Side-chain preferences of a minibinder against an Erysipelotrichales post-transcriptional regulator

Covering exposed hydrophobic side chains is difficult when charged groups surround them, because those groups lose water too. The largely helical site on this post-transcriptional regulator from Erysipelotrichales posed that problem, with aromatic and aliphatic residues lying among several carboxylates and a lysine. All structures and binding effects described here were computed, and none was measured.

The target sequence was: MYSINRLPKDIHFLIHSKAFEFGNEGIQKIDAQDIKDYLYNVTWKNKSELEYCDIIDDIMSLSFSVVFDYLKTKVIIEAKNKNISDFNDLIFK

The starting minibinder, of 88 residues, was: MSKEELVKKFLDDPKIKKLYEYVSDLVDMKKNKNSDLSEEEIEEKLSQALAFYQQYIYKFFKKEKIDDREERKELTEELIEKFREVLN

The predicted pose of the binder on its target:
């Protein structure tokens, strides 16, 4: 069992490797922080400890479209609180 | 295919054998302290090697169509334990 709040270095490198994989697919850039944001706010939302195999599975099974749709939803919510210029910066940076 | 046969098949992959050679070299450098790399740099490279190993475990399960979670858990635990034995 591993605490999701103190993940070891190898898991951080695994997340970075996943971000690199998404970069090869993408018109949009998804980085390691975006993947961590999805994992902690969606996949691991109500969890504190996981088996090692579950951590690997949760990271490696992520699809570009699922993470991208999550990020899009966040940007749309933020844009309702910001002008069009700020919205364009969030989407196309 | 049995658990033992799956473990052997995974470990026989040339990329995994190469990874084990690389890890063994790093461990030797750490133990002998006869290297251009700092201990911190060696530990970072070992962590990256383990991340690569984790990716190969996941891909192996997909290739071999090992869908059962308890089977994947048992195989992962054994494969990770074998990797950690080299670190000692």
């Amino acid at each position: 069992m591993y605490s999701i709040n103190r993940l070891p270095k190898d898991i951080h490198f695994l997340i970075h490797s996943k971000a690199f994989e998404f970069g090869n697919e993408g018109i949009q850039k998804i980085d390691a922080q975006d993947i961590k944001d999805y994992l902690y706010n969606v996949t691991w939302k109500n969890k504190s400890e996981l088996e090692y195999c579950d951590i690997i599975d949760d990271i490696m099974s992520l699809s570009f479209s699922v993470v991208f749709d999550y990020l899009k939803t966040k940007v749309i919510i933020e844009a309702k609180n910001k002008n069009i210029s700020d919205f364009n910066d969030l989407i196309f940076k | 295919m049995s658990k033992e046969e799956l473990v052997k098949k995974f470990l026989d992959d040339p990329k995994i054998k190469k990874l084990y050679e690389y890890v063994s070299d790093l461990v030797d450098m750490k133990k002998n302290k006869n290297s251009d790399l700092s201990e911190e740099e060696i530990e970072e490279k070992l962590s990256q090697a383990l991340a690569f190993y984790q990716q190969y475990i996941y891909k192996f399960f997909k290739k071999e169509k090992i869908d059962d979670r308890e089977e994947r858990k048992e195989l992962t635990e054994e494969l990770i334990e074998k990797f950690r034995e080299v670190l000692n």

Binder helix 3 lay across target Phe13, Leu14 and Met60, while helix 4 met the stretch from Glu51 to Asp57. Each mutant was compared with the parent sequence, meaning the best design up to that point.

The double change E44K and S47T was predicted to impair binding. In helix 3, Lys44 still rested on target Phe13, and Thr47 added target Asp10 to the serine's contacts with Lys9 and Phe13, but binder Gln54 lost touch with target Leu14. A positive charge near the target's Lys9 may have been unwelcome, although neither change was tested alone.

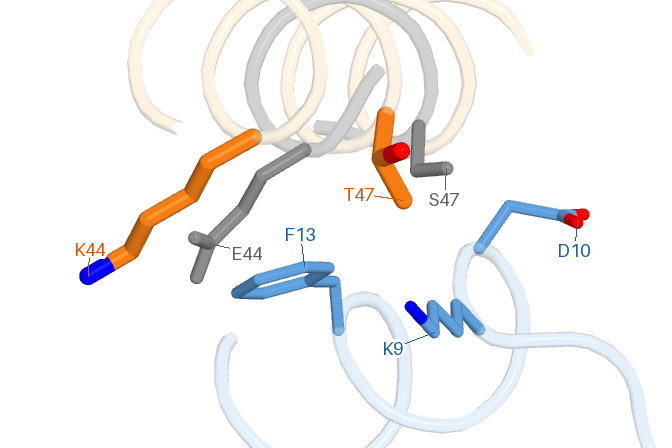
E44K and S47T beside target Lys9, Asp10 and Phe13, with old side chains in gray, new ones in orange and target residues in blue. Here and below, any dashes link polar atoms that lie close in one sampled model; the text goes by what most predictions agree on, which may be fewer bonds.

E77S, in helix 4, was computed to be neutral. It removed a carboxylate close to target Glu51, and the serine found no lasting partner. The apparent repulsion had probably cost little.

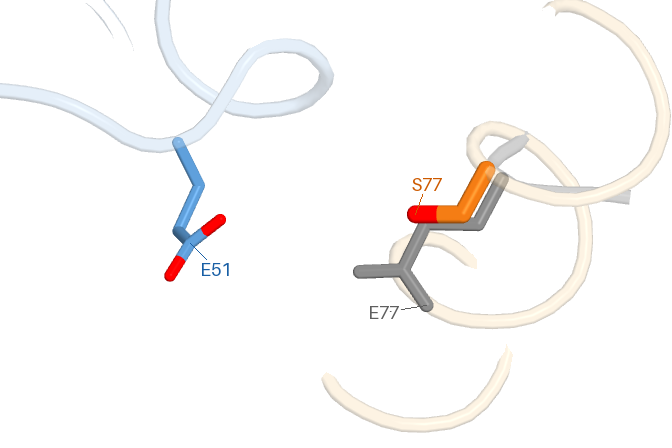
E77S beside target Glu51.

Y58R with R69K was strongly disfavored by the calculation, which could no longer place the binder reliably. In the parent, Tyr58 of helix 3 had lain against target Asp57 and Met60, and Arg69 of helix 4 had formed a salt bridge with target Asp54. Loss of the ring, the guanidinium group or both could have been responsible.

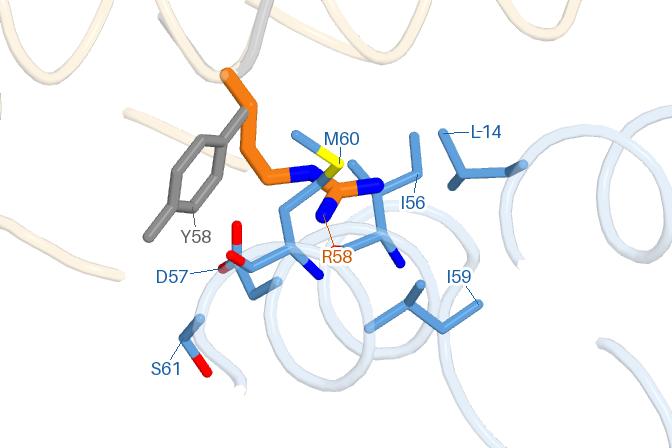
Y58R laid onto the parent's pose, near target Ile56, Asp57 and Met60.

Combining T76S and E77Q in helix 4 was expected to hurt. Ser76 gave up the threonine's packing on target Cys53, Gln77 made no persistent contact, and binder Gln54 slipped from target Leu14. Since removing the charge at position 77 had been harmless before, the missing methyl group was the likelier cause.

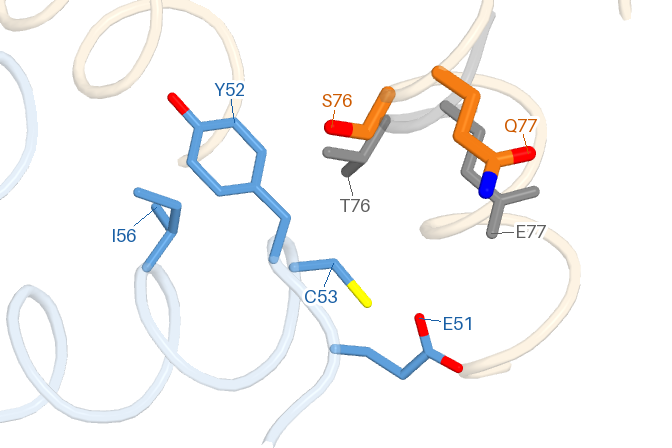
T76S and E77Q near target Glu51, Tyr52 and Cys53.

The E44D mutant outperformed the parent in silico. Like the glutamate, Asp44 packed on target Phe13, but it also formed a salt bridge with target Lys9. The shorter side chain apparently placed its carboxylate better for that pairing. This mutant became the parent sequence.

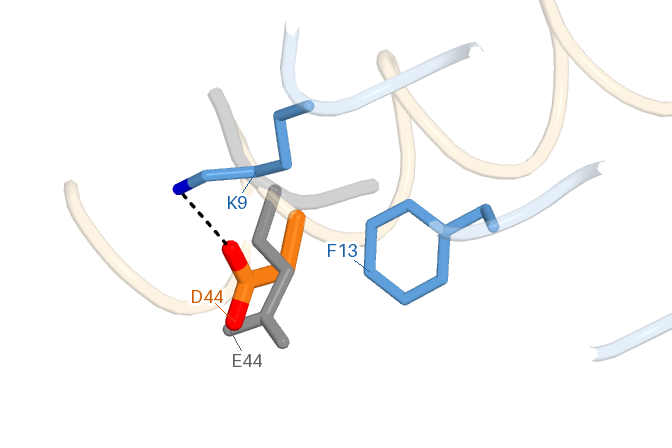
E44D with target Lys9 and Phe13.

Q54F together with Y58K was computed to be highly unfavorable, leaving no dependable binding geometry. Binder Gln54, in helix 3, had hydrogen-bonded to target Asp10 and Tyr52 while packing on Leu14, Tyr52 and Ile56. Phenylalanine could not supply those bonds, but the simultaneous loss of binder Tyr58 obscured its share of the damage.

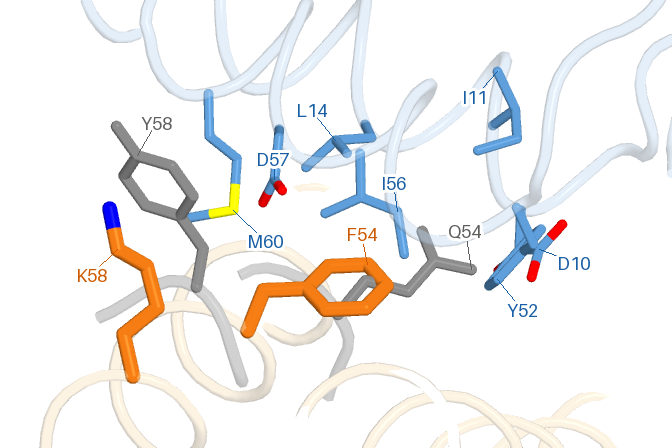
Q54F and Y58K among target Asp10, Leu14, Tyr52, Asp57 and Met60.

Y58D alone was predicted to impair binding severely, and again the binder's position was uncertain. Aspartate would bring a negative charge toward target Asp57 and offer little cover for Met60. With both positive and negative replacements faring badly, the simplest inference was that the tyrosine's broad, uncharged surface mattered.

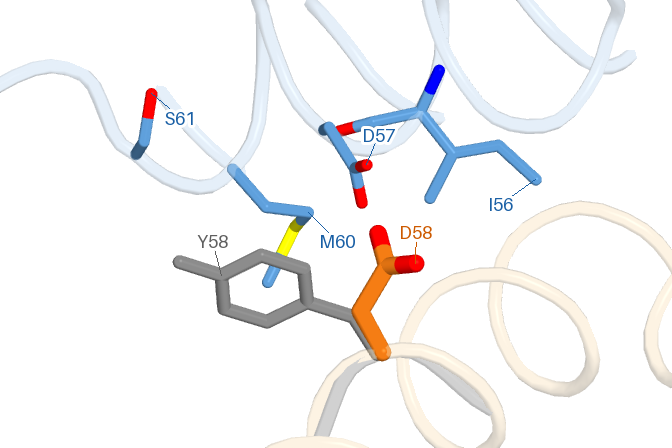
Y58D laid onto the parent's pose, near target Asp57, Met60 and Ser61.

The change K9I, in binder helix 1, made no appreciable difference in silico. Neither lysine nor isoleucine engaged the target from this position.

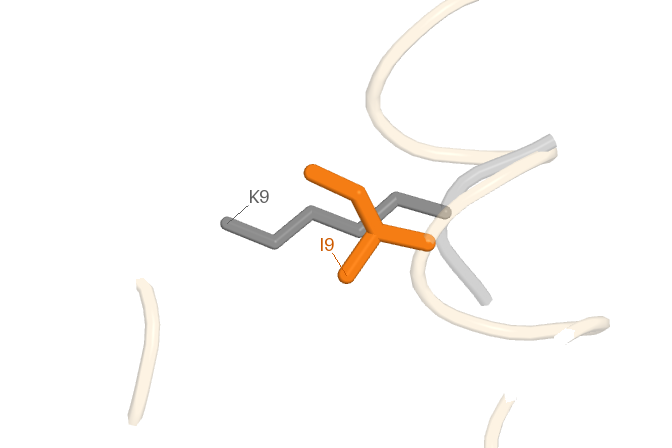
K9I, with no target residue close enough to draw.

The calculation disfavored Q54H paired with Q55G. Binder His54 kept the hydrogen bonds to target Asp10 and Tyr52 but lost Leu14. Binder Gln55 had packed on target Leu14 and Met60 and hydrogen-bonded to Ser17, whereas glycine only grazed the two hydrophobic residues. Thinner packing and glycine's poor helix propensity were both plausible explanations.

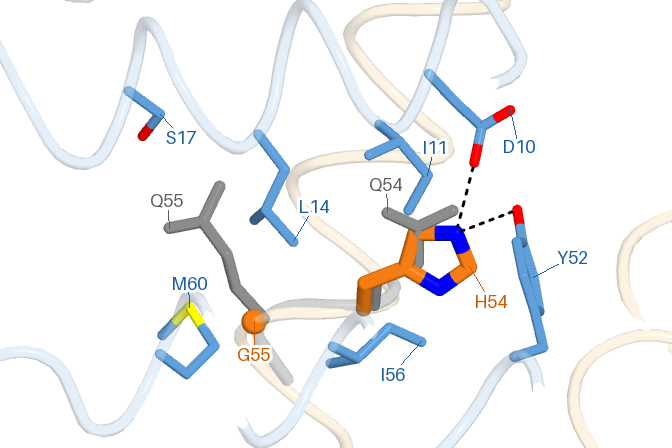
Q54H and Q55G near target Asp10, Leu14, Ser17, Tyr52 and Met60.

I80L and R84N, both in helix 4, together underperformed in silico. Leu80 preserved the packing on target Tyr52, but Asn84 lacked the arginine's hydrogen bond to target Tyr2, and binder Gln54 lost its contact with Leu14. Asparagine may have been too short, though the effects were not separated.

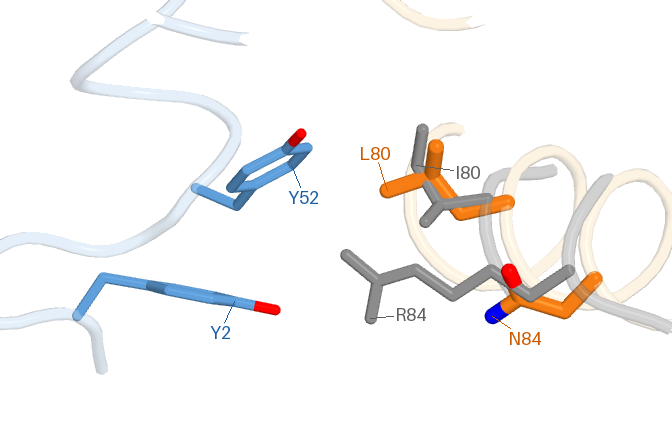
I80L and R84N with target Tyr2 and Tyr52.

S47A with Q54D was predicted to improve binding greatly. Ala47 retained the contacts with target Lys9 and Phe13. Binder Asp54 still packed on target Leu14, Tyr52 and Ile56 and hydrogen-bonded to Tyr52, but its bond to target Asp10 gave way to an approach between like charges. Meanwhile binder Ala51 reached target Asp10, and binder Tyr58 reached Ile56. The smaller side chains may have let helix 3 settle closer, outweighing the repulsion, but neither could be credited alone. Both changes entered the parent sequence.

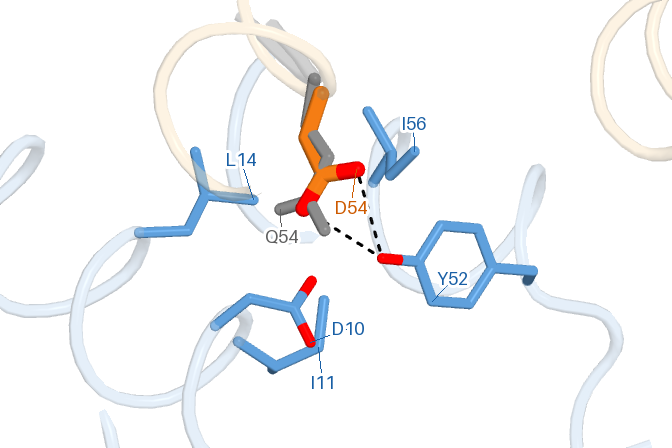
Q54D among target Asp10, Ile11, Leu14, Tyr52 and Ile56.

Changing that binder position again, with D54M, was computed to be unfavorable. Methionine relieved the charge conflict and packed on target Asp10, Ile11, Leu14, Tyr52 and Ile56, and binder Ala47 now touched Asp10. However, the hydrogen bond to Tyr52 disappeared, along with the newly gained contacts of binder Ala51 and Tyr58. A short hydrogen-bond acceptor seemed to suit this pocket better than a longer hydrophobic chain.

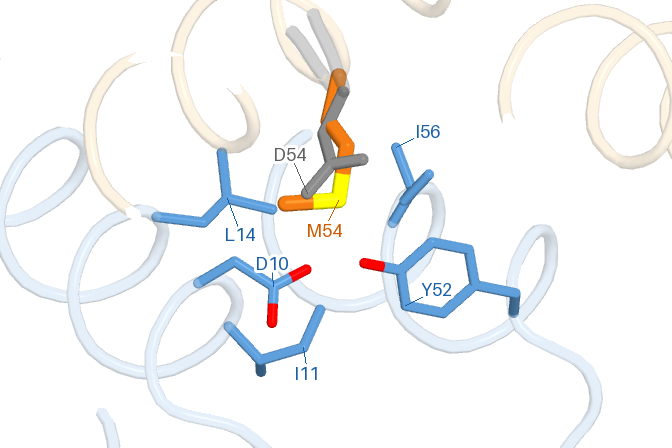
D54M among target Asp10, Ile11, Leu14, Tyr52 and Ile56.

I80V was expected neither to help nor to hurt. Valine still packed on target Tyr52, suggesting that the isoleucine's extra carbon was dispensable. The parent sequence was retained.

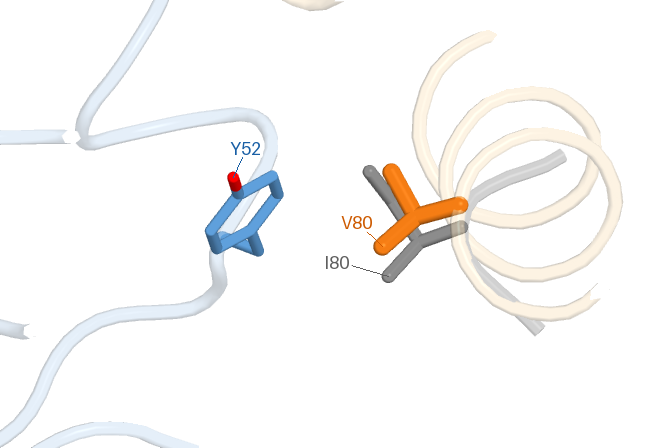
I80V against target Tyr52.

For N34S, predicted binding was essentially unchanged. This binder loop position had no stable contact with the target in either form.

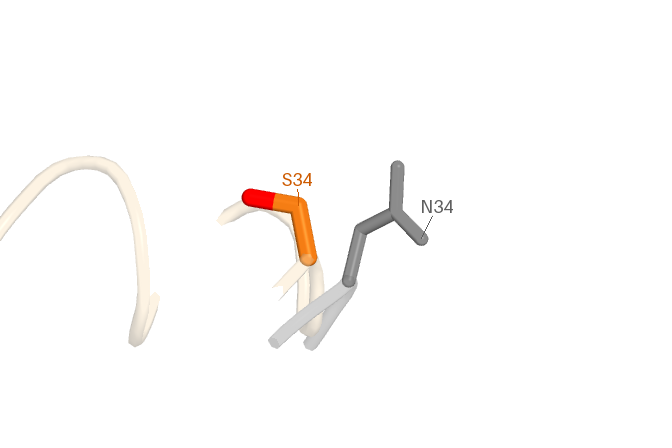
N34S, with no target residue within drawing range.

The mutant carrying L50M and K65G performed much like the parent in silico. Met50 in helix 3 lay against target Asp10 as the leucine had, and loop position 65 remained uninvolved.

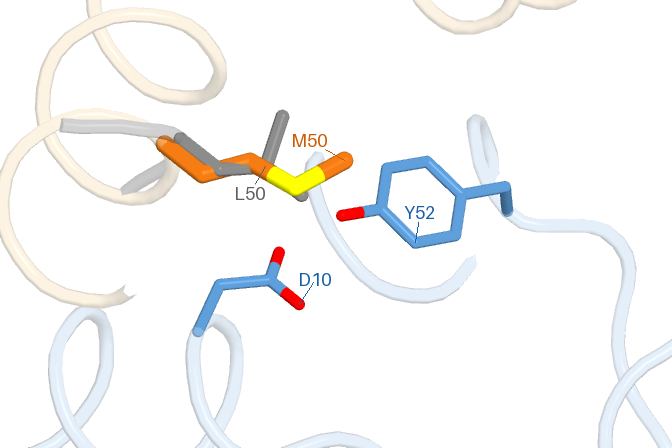
L50M near target Asp10 and Tyr52.

K8Q with K82E was also computed to be neutral. These positions, in binder helices 1 and 4, had no steady target partners before or after, which probably explained the tolerance of a lower net charge.

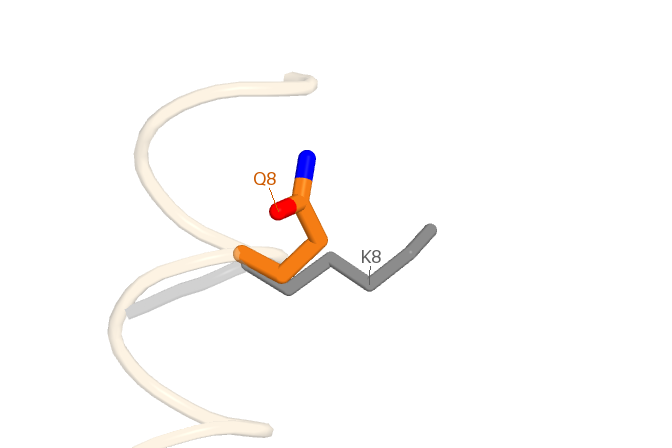
K8Q, shown without target residues because none lay close enough.

L50M by itself was neither favored nor disfavored by the calculation. Methionine again packed on target Asp10, and although binder Ala51 lost its contact with that residue, the loss had no evident cost. The parent kept its leucine.

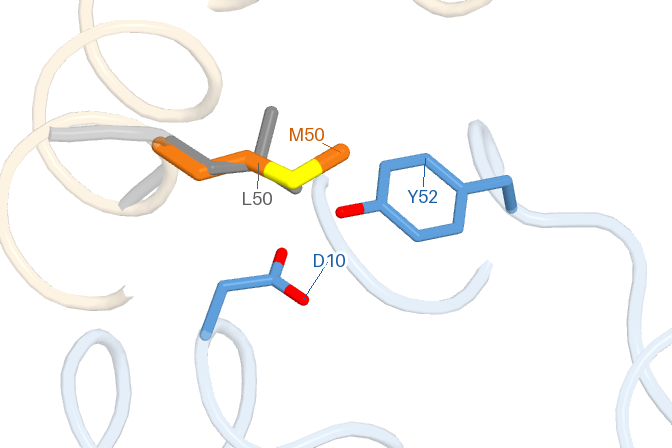
The single change L50M near target Asp10 and Tyr52.

Q55A combined with K73H was predicted to improve binding. Ala55 kept target Met60 but gave up Leu14 and the hydrogen bond to Ser17. In helix 4, His73 packed on target Glu51 and Cys53 without the lysine's salt bridge to Glu51. The only new contact joined binder Tyr58 to target Ser61, so the contacts did not readily explain the gain. Alanine, unlike the earlier glycine, favors helices and may have helped, but its effect was not isolated. Both changes were kept.

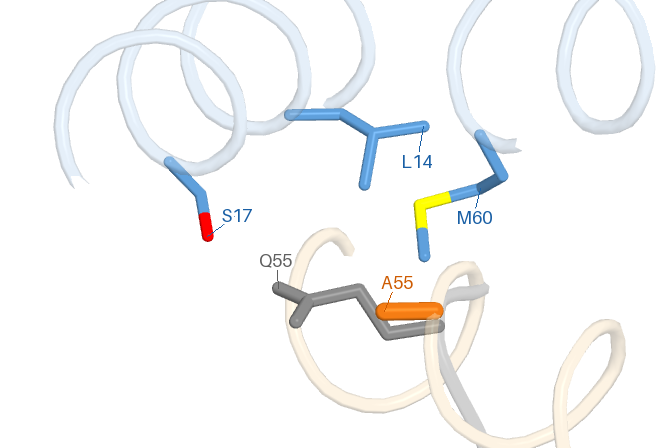
Q55A near target Leu14, Ser17 and Met60.

That mutant was the best design overall, carrying E44D, S47A, Q54D, Q55A and K73H. It far outperformed the starting design in silico, and its interface was predicted with confidence.

Its sequence was: MSKEELVKKFLDDPKIKKLYEYVSDLVDMKKNKNSDLSEEEIEDKLAQALAFYDAYIYKFFKKEKIDDREERHELTEELIEKFREVLN

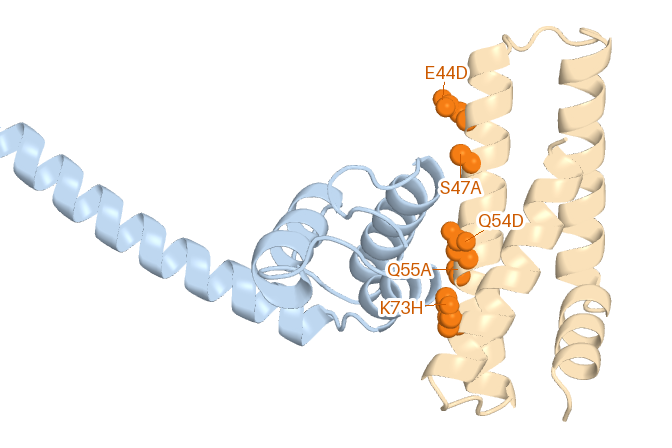
The final complex, with the target in pale blue, the binder in pale orange and side chains that differ from the start as orange spheres.

Taken together, the predictions favored compact side chains along binder helix 3, alongside one large aromatic residue. They preferred aspartate at position 44 to pair with target Lys9, a short acceptor at 54 to hydrogen-bond with target Tyr52, and tyrosine at 58 over target Asp57 and Met60. Alanines at 47, 51 and 55 faced target Phe13, Leu14 and Met60, although those at 47 and 55 arrived only in paired changes and 51 was never varied.

On helix 4, the favored design retained Arg69 and Arg72 opposite target Asp54 and Asp57, Thr76 on Cys53 and Arg84 reaching Tyr2, with His73 beside Glu51. None of these was tested individually. Isoleucine or valine served at binder position 80, and leucine or methionine at 50. The calculations argued most strongly against a charged replacement for Tyr58, and also against methionine at 54. Lysine at 44, glycine at 55 and shorter residues at 76 and 84 were suspect on the weaker evidence of double mutants. Removing a like-charge pair or altering positions outside the interface brought no predicted benefit.